How does a binder grip a surface where glutamates and lysines on helices lie beside loops of exposed backbone? Water already suits these polar groups, so whatever covers them must offer something in return. That is the problem at this site on small ribosomal subunit protein uS8 from Candidatus Levybacteria.

Our target: MNYPVGDFLIRIKNAYMAGKKEVVAPSSKNILAISKILEEEGYIKKTKENKEERKIIVELSYSGRIPALSDVKLVSKPSVHEYFGKRKLMRATRAHGISVVTTNKGIMTSKKARSIGVGGELICHIS

Our starting nanobody: DVQLQASGGGSVQAGGSLRLSCVASQNIFDDLPMGWYRQVPGSQRERVALIRDRFRSYAGSVEGRFTISRDNAKNSIYLQMNNLKPEDSAVYYCRAALADYYWGQGTQVTVSS

Predicted complex (target, then binder):
């Protein structure tokens, strides 16, 4: 797949559906950044990085049988110019779950982007 | 933005219990992630409990002793802290959406030997 971020997110979703405890993925700046957002937001338990092998190990989180992440909706249409200013990010943010954006200051949630006053391109919705 | 007010802290002997409360300024709902965090001066804040819908998780250091709960009708979450230890002494904060910049005021918990 020529969309590593999307592939990573779908791999996480599929692993949860299969009841797996871990996901191993190639490490990159963008994948690490998204994995850390998932960790901070409670959608995964922990991100472990093996810099020498350029891999990350994502530990999944469950409450009994309930997975921490139930859905990923990718918003990857390169021909759609969805640059969001602070006010537009408020309107695009979903009421439930989180939205992840890419900005000139890095990949972050739309809430963080709004709070620091940057715009960006919407990547996905996670719930 | 949702404003949150944490309360219920105090001083207690080791082995004791406290119940923290956090009241939101706006209606909360089941799939809004909410959490309790704590901070000892000079250290980074630590998430001790998370609730989202029916999902709950805890830091290993408090698992089995702390219980997070939510009452949407009262716009509140709670942290029941049992079998408290001196290591649990900290300022406790609550948050919604988990990645908010604004921590607000916390509530001090002090556990003495």
């Amino acid at each position: 797949m020529n969309y590593p971020v999307g592939d990573f997110l779908i791999r996480i979703k599929n692993a949860y559906m299969a009841g797996k405890k871990e996901v191993v993925a190639p490490s990159s700046k963008n994948i690490l950044a998204i994995s850390k957002i998932l960790e901070e937001e409670g959608y995964i338990k922990k991100t472990k990085e093996n810099k020498e092998e350029r891999k990350i190990i994502v530990e999944l989180s469950y409450s009994g049988r309930i997975p921490a992440l139930s859905d990923v909706k990718l918003v990857s249409k390169p021909s759609v110019h969805e640059y969001f200013g602070k006010r537009k990010l408020m309107r695009a943010t979903r009421a439930h779950g989180i939205s992840v954006v890419t900005t000139n200051k890095g990949i972050m949630t739309s809430k963080k982007a709004r709070s620091i006053g940057v715009g960006g391109e919407l990547i996905c919705h996670i719930s | 933005d949702v404003q949150l007010q944490a309360s219920g802290g105090g001083s207690v002997q080791a082995g004791g219990s406290l119940r923290l409360s956090c009241v939101a300024s706006q209606n909360i709902f089941d799939d809004l992630p909410m959490g309790w965090y704590r901070q000892v001066p000079g250290s980074q804040r630590e998430r001790v409990a998370l609730i989202r819908d029916r999902f709950r998780s805890y830091a290993g250091s408090v698992e089995g002793r702390f219980t997070i709960s939510r009452d949407n009708a009262k716009n509140s979450i709670y942290l029941q802290m049992n079998n408290l230890k001196p290591e649990d002494s900290a300022v406790y904060y609550c948050r919604a959406a988990l990645a908010d910049y604004y921590w607000g005021q916390g509530t001090q918990v002090t556990v003495s030997s």

Nothing here is assayed; every structure and every effect on binding is a model's prediction. Numbering is sequential along each chain, not by antibody convention. Each round makes substitutions in the best binder so far, the incumbent.

## Round 1: F55Y/L98R

The binder's Phe55, in CDR2, lies against target residues Ser61, Tyr62, Ser63, Ile66, Pro67 and Ala68. Its Leu98, in CDR3, has no steady partner. Is F55Y/L98R worse at binding than the incumbent?

Yes, it is predicted to be worse, with no reliable placement on the target. The added hydroxyl may fit poorly, but the arginine could equally be responsible.

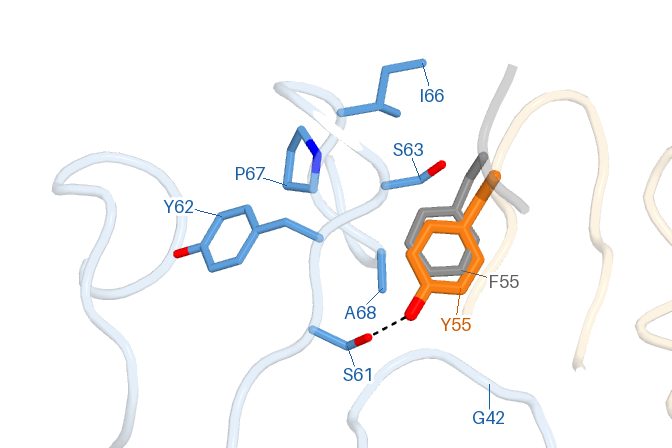
F55Y beside target Tyr62, Ile66 and Pro67, with the old side chain gray, the new orange and the target's residues blue. Throughout, dashed lines are the polar contacts of just the one model drawn; some don't hold up in repeat predictions, and the text doesn't count them.

## Round 2: R52I

Arg52 in CDR2 hydrogen-bonds to the target's backbone at Gly42 and Ala68 and rests against its Tyr43. Does R52I weaken or strengthen binding?

It weakens predicted binding, and the pose becomes uncertain. An isoleucine side chain cannot donate hydrogen bonds, so an anchor is probably lost.

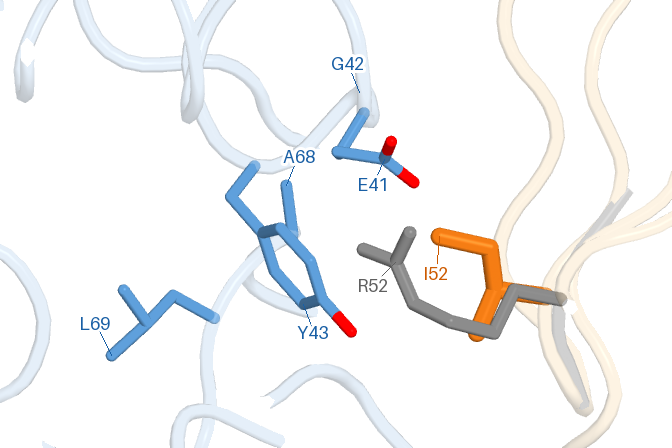
R52I laid onto the earlier pose, near target Gly42, Tyr43 and Ala68.

## Round 3: L50D/F55T

In CDR2, Leu50 covers target Gly42 while Phe55 covers the loop around target Pro67. What would you expect from L50D/F55T?

Expect weaker binding. No convincing complex emerges, perhaps because both substitutions remove nonpolar surface and aspartate is costly to bury.

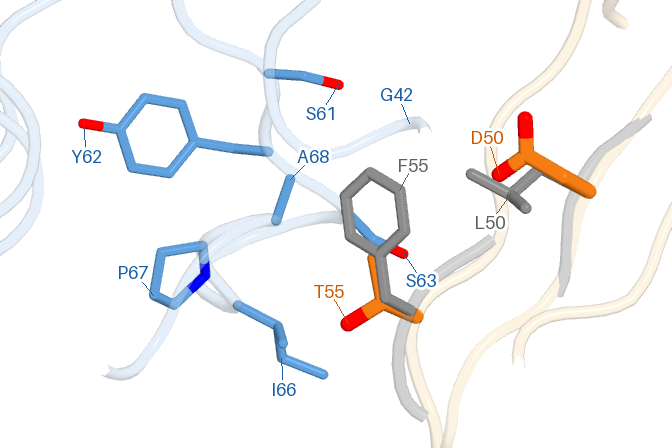
L50D/F55T laid onto the earlier pose, near target Gly42, Tyr62 and Pro67.

## Round 4: R54I/L98I

Arg54 in CDR2 touches target Ile66, and the binder's Leu98 remains unengaged. Is R54I/L98I deleterious?

No, it is about neutral in the model, and is not kept. The new isoleucines meet target Ile66 and Lys111, respectively. Binder Ala97 gains a backbone hydrogen bond to that lysine, while framework Arg47 loses one to target Glu40. Position 54 apparently needs no charge.

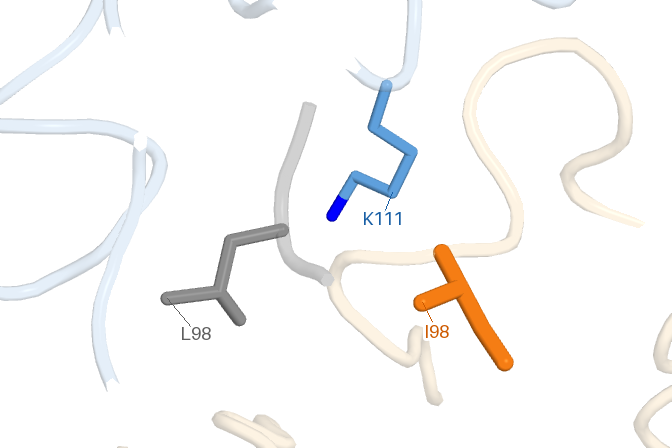
L98I near target Lys111, with the old binder laid onto the new pose.

## Round 5: F55M/S57R

Near Phe55 and its broad loop contact, CDR2's Ser57 only grazes target Ser61. Which way does F55M/S57R shift affinity?

Downward, the model predicts, leaving no dependable pose. Losing the flat ring or adding a bulky cation could each explain it.

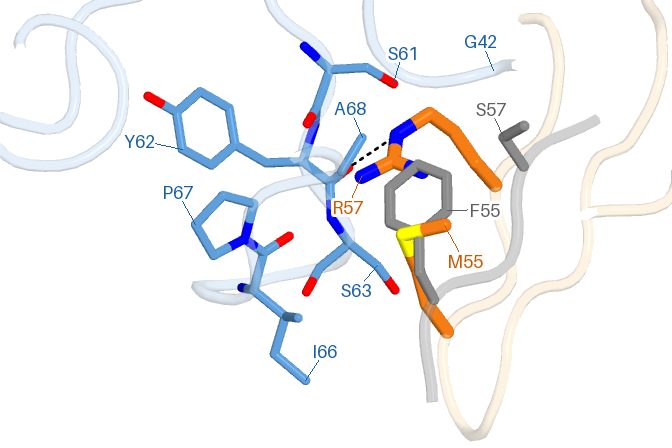
F55M/S57R near target Ser61, Tyr62 and Pro67.

## Round 6: R56N

Arg56 in CDR2 uses its backbone to hydrogen-bond with target Ser63. Does R56N raise, lower or preserve binding?

It lowers predicted binding, and the binder's placement is unclear. Asparagine could make the same backbone bond, so that contact does not explain the loss.

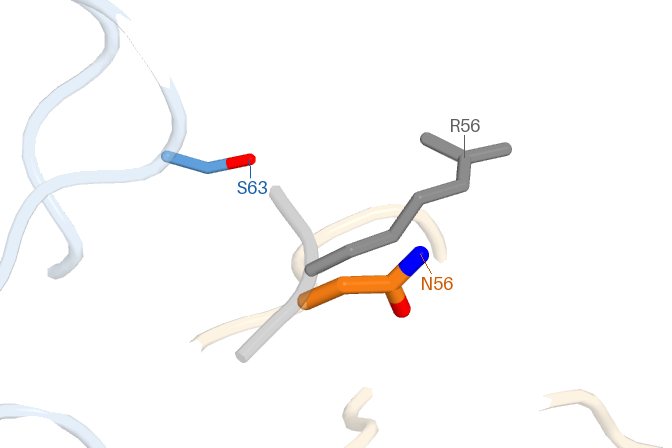
R56N beside target Ser63.

## Round 7: L50D/F55Y

Return to the binder's Leu50 over target Gly42, and its Phe55 against the neighboring loop. Is L50D/F55Y worse than the incumbent?

Yes, computed binding is worse, again without a trustworthy pose. Both substitutions put polar groups where hydrocarbon sat, a plausible cost, though neither is tested alone.

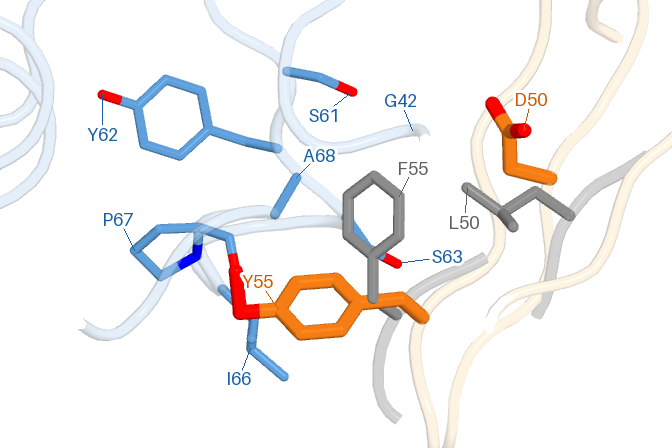
L50D/F55Y near target Gly42, Tyr62 and Pro67.

## Round 8: L32S

The starting design is still the incumbent, and its Leu32, in CDR1, makes no lasting target contact. Does L32S weaken or strengthen binding?

It greatly strengthens predicted binding, giving a new incumbent. Ser32 has no steady partner either, but the pose shifts. Binder Pro33 meets target Glu41, binder Asp100 meets target Lys112, and framework Arg47 trades the backbone of target Glu40 for that of Ile44. The effect seems indirect, perhaps through how CDR1 settles.

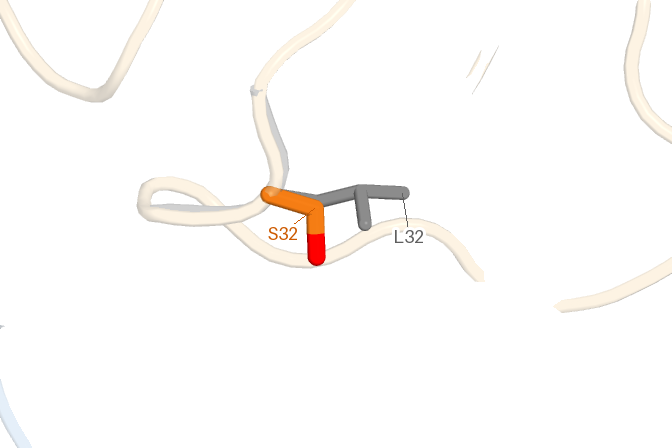
L32S, with the old binder laid onto the new pose and no target residue close enough to draw.

## Round 9: Y101R

Tyr101 in CDR3 now leans on target Glu40 and hydrogen-bonds to its neighbor Glu41. What would you expect from Y101R?

Expect much weaker binding. Despite those acids, the arginine finds no steady partner. Binder Leu98 gains contact with target Lys111, but binder Asp100 loses its packing against target Lys112. Opposite charges presumably help only when geometry lets them pair.

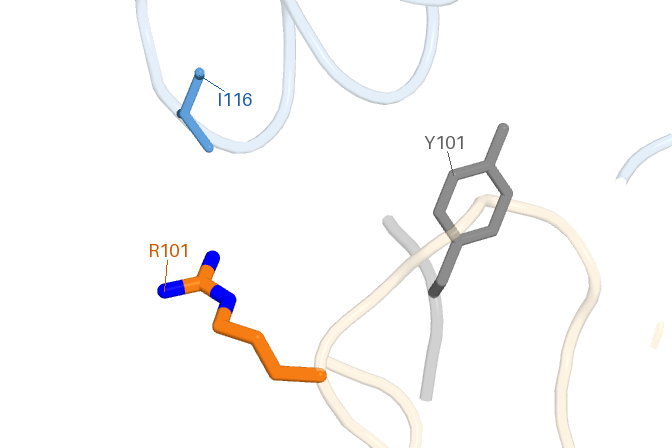
Y101R near target Ile116, with the old binder laid onto the new pose.

## Round 10: L50H/F55V/D100Y

The binder's Leu50 and Phe55 still cover their loops, and its Asp100 forms a salt bridge with target Lys112. Is L50H/F55V/D100Y deleterious?

Yes, it is predicted to be. In a shifted pose, His50 hydrogen-bonds to the backbone of target Glu41, Val55 retains only target Ala68, and Tyr100 moves to target Arg114 and Ser115. New hydrogen bonds probably fail to repay the lost ring contacts and salt bridge.

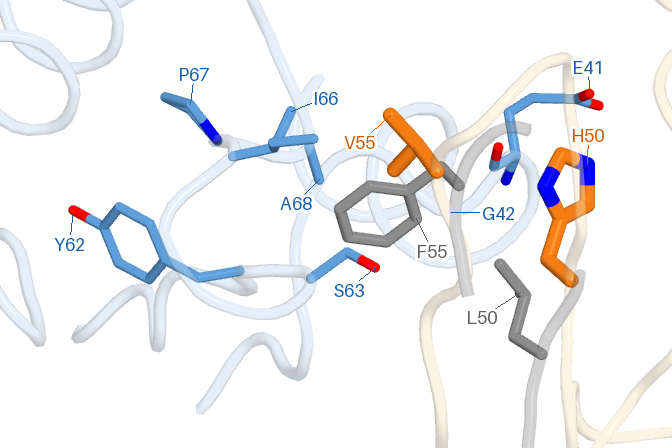
L50H/F55V near target Glu41, Gly42 and Ala68.

## Round 11: L98Q

The binder's Leu98 now hydrogen-bonds through its backbone to target Lys111. In which direction does L98Q move affinity?

Sharply downward, by prediction. Glutamine keeps that bond and reaches target Ala95, but the pose shifts, parting binder Asp100 from target Lys112 and binder Tyr101 from target Glu40. The cost likely lies with these neighbors.

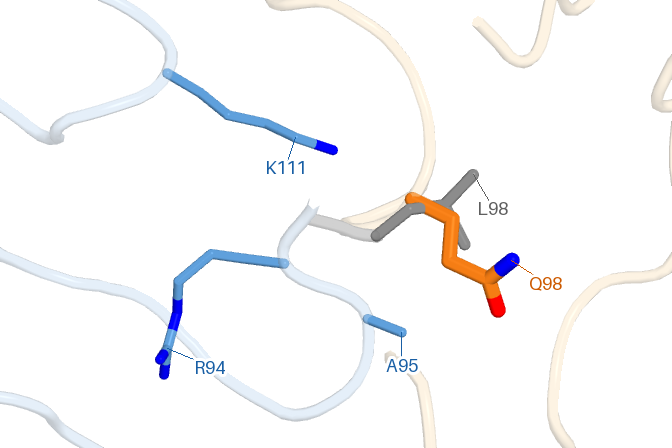
L98Q near target Arg94, Ala95 and Lys111, with the old binder laid onto the new pose.

## Round 12: P33L/F55M

Pro33 in CDR1 touches target Glu41, while binder Phe55 spans the loop from target Ser61 to Ala68. Does P33L/F55M raise, lower or preserve binding?

It lowers modelled binding considerably. Leucine keeps the Glu41 contact, but methionine reaches only target Ser63 and Ala68, and the binder's Leu50 and Arg52 lose their packing and hydrogen bond at target Gly42. The ring may help seat CDR2, although leucine could share the blame.

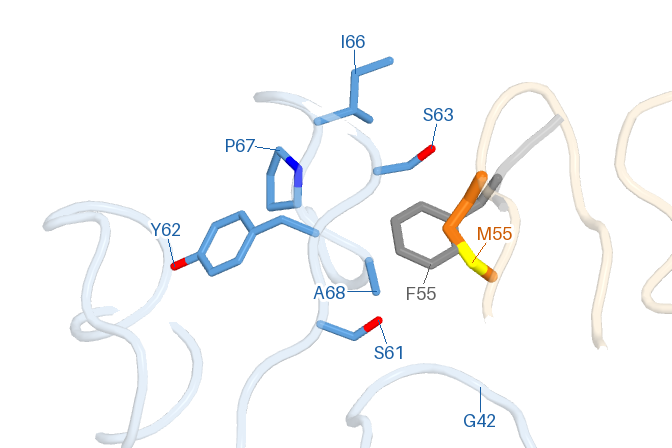
F55M near target Gly42, Ser63 and Ala68.

## Round 13: P33V/A97L

With binder Pro33 still against target Glu41, consider CDR3's Ala97, whose backbone bonds to target Lys111. Is P33V/A97L worse than the incumbent?

No, it is predicted to be better, and it takes over. Val33 keeps target Glu41, and Leu97 lies against target Glu40 and Glu41, although binder Arg95 loses its salt bridge to Glu40. Glutamate has a hydrocarbon stem, and covering it may be what this pair contributes.

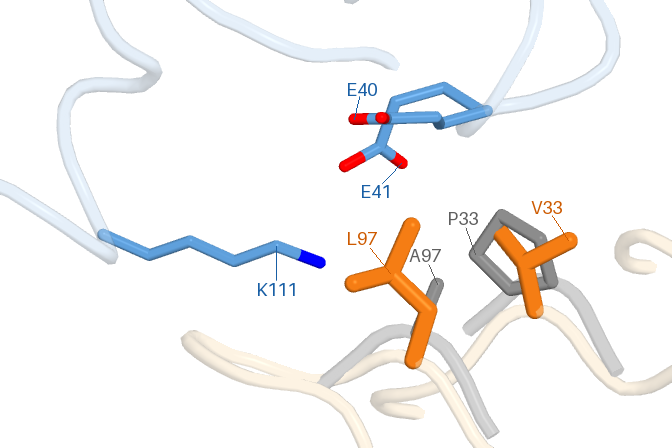
P33V/A97L near target Glu40, Glu41 and Lys111.

## Round 14: S57T/Y58Q

In CDR2, Ser57 brushes target Ser61, and Tyr58 makes a backbone hydrogen bond to target Lys45. What would you expect from S57T/Y58Q?

Expect roughly unchanged binding, so the incumbent stays. Threonine gains a hydrogen bond to Ser61, while glutamine hardly reaches Lys45. Gain and loss may cancel.

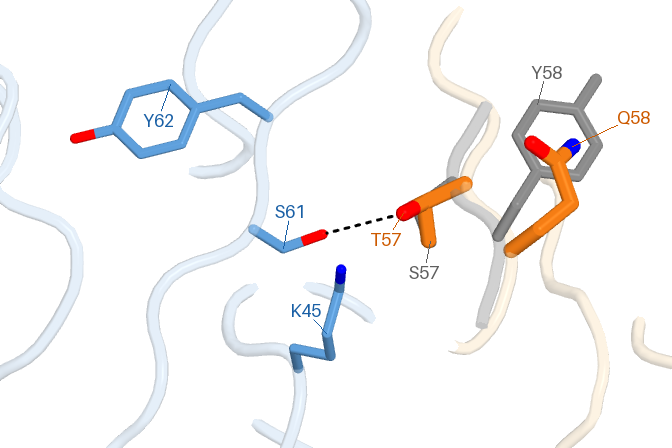
S57T/Y58Q near target Lys45, Ser61 and Tyr62.

## Round 15: R56I

The binder's Arg56 now only skims target Tyr62 and Ser63. Is R56I deleterious?

No, it is computed to be about neutral, and is set aside. Isoleucine likewise just grazes Ser63, suggesting that neither side chain contributes much in this pose.

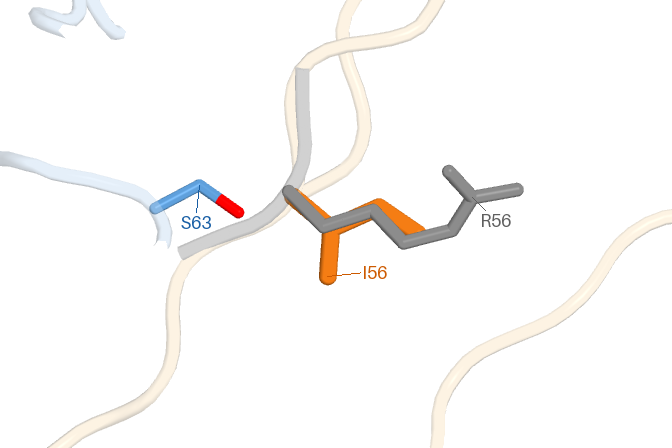
R56I beside target Ser63.

## Round 16: F29L/R56I/Y101A

On the binder, CDR1's Phe29 lacks a steady partner, Arg56 remains peripheral, and Tyr101 touches and hydrogen-bonds to target Glu40. Which way does F29L/R56I/Y101A shift affinity?

Upward, the model predicts, and this variant becomes the incumbent. Leu29 and Ala101 make no lasting contact, Ile56 forms a backbone hydrogen bond to target Ser63, and binder Asp100 settles back against target Lys112. Since R56I alone is neutral, the gain probably needs at least one of its companions.

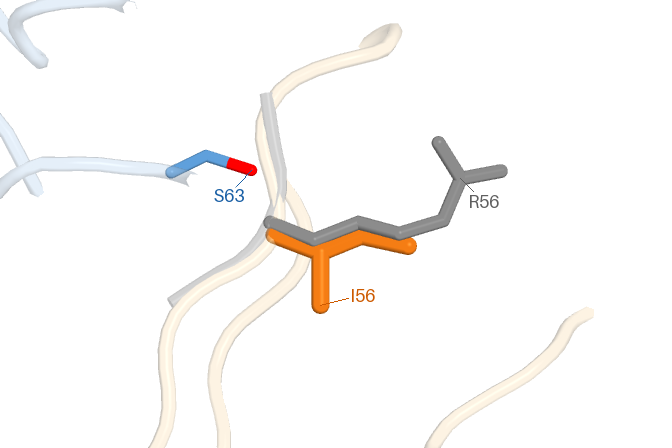
R56I with target Ser63.

## What does this target want?

The best design carries F29L/L32S/P33V/R56I/A97L/Y101A and is predicted to bind far better than the start, with a confidently modelled interface.

Its sequence: DVQLQASGGGSVQAGGSLRLSCVASQNILDDSVMGWYRQVPGSQRERVALIRDRFISYAGSVEGRFTISRDNAKNSIYLQMNNLKPEDSAVYYCRALLADAYWGQGTQVTVSS

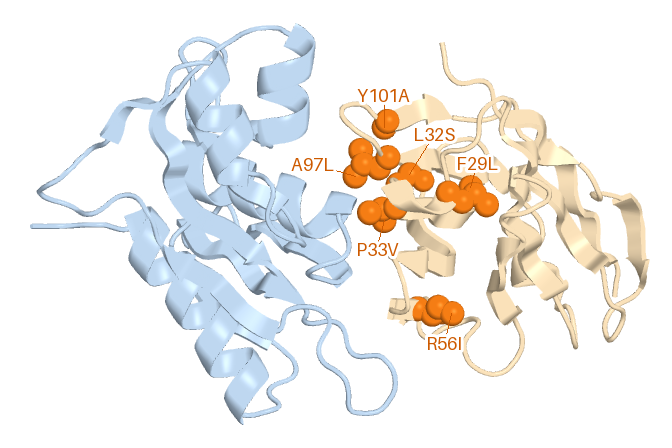
The final complex, with the target pale blue, the binder pale orange and the substituted side chains as orange spheres.

The predictions favor arginines that reach the target's backbone: binder Arg47 to target Glu39, Ile44 and Lys45, binder Arg52 to target Glu41, Gly42 and Ala68, and binder Arg95 to target Glu40. Of these, only Arg52 is probed by substitution.

They also favor nonpolar cover from the binder: Phe55 across the loop around target Pro67, Leu50 over target Gly42, and Val33 and Leu97 along the glutamates. Every variant replacing Leu50 or Phe55 fares worse, though always with other changes present. An acid at binder position 100 suits target Lys112.

Elsewhere on the binder, the predictions prefer serine to leucine at 32 and tolerate isoleucine at 54, 56 and 98. They argue against asparagine at 56 in the starting pose, glutamine at 98, and arginine at 101, however inviting the target's glutamates look.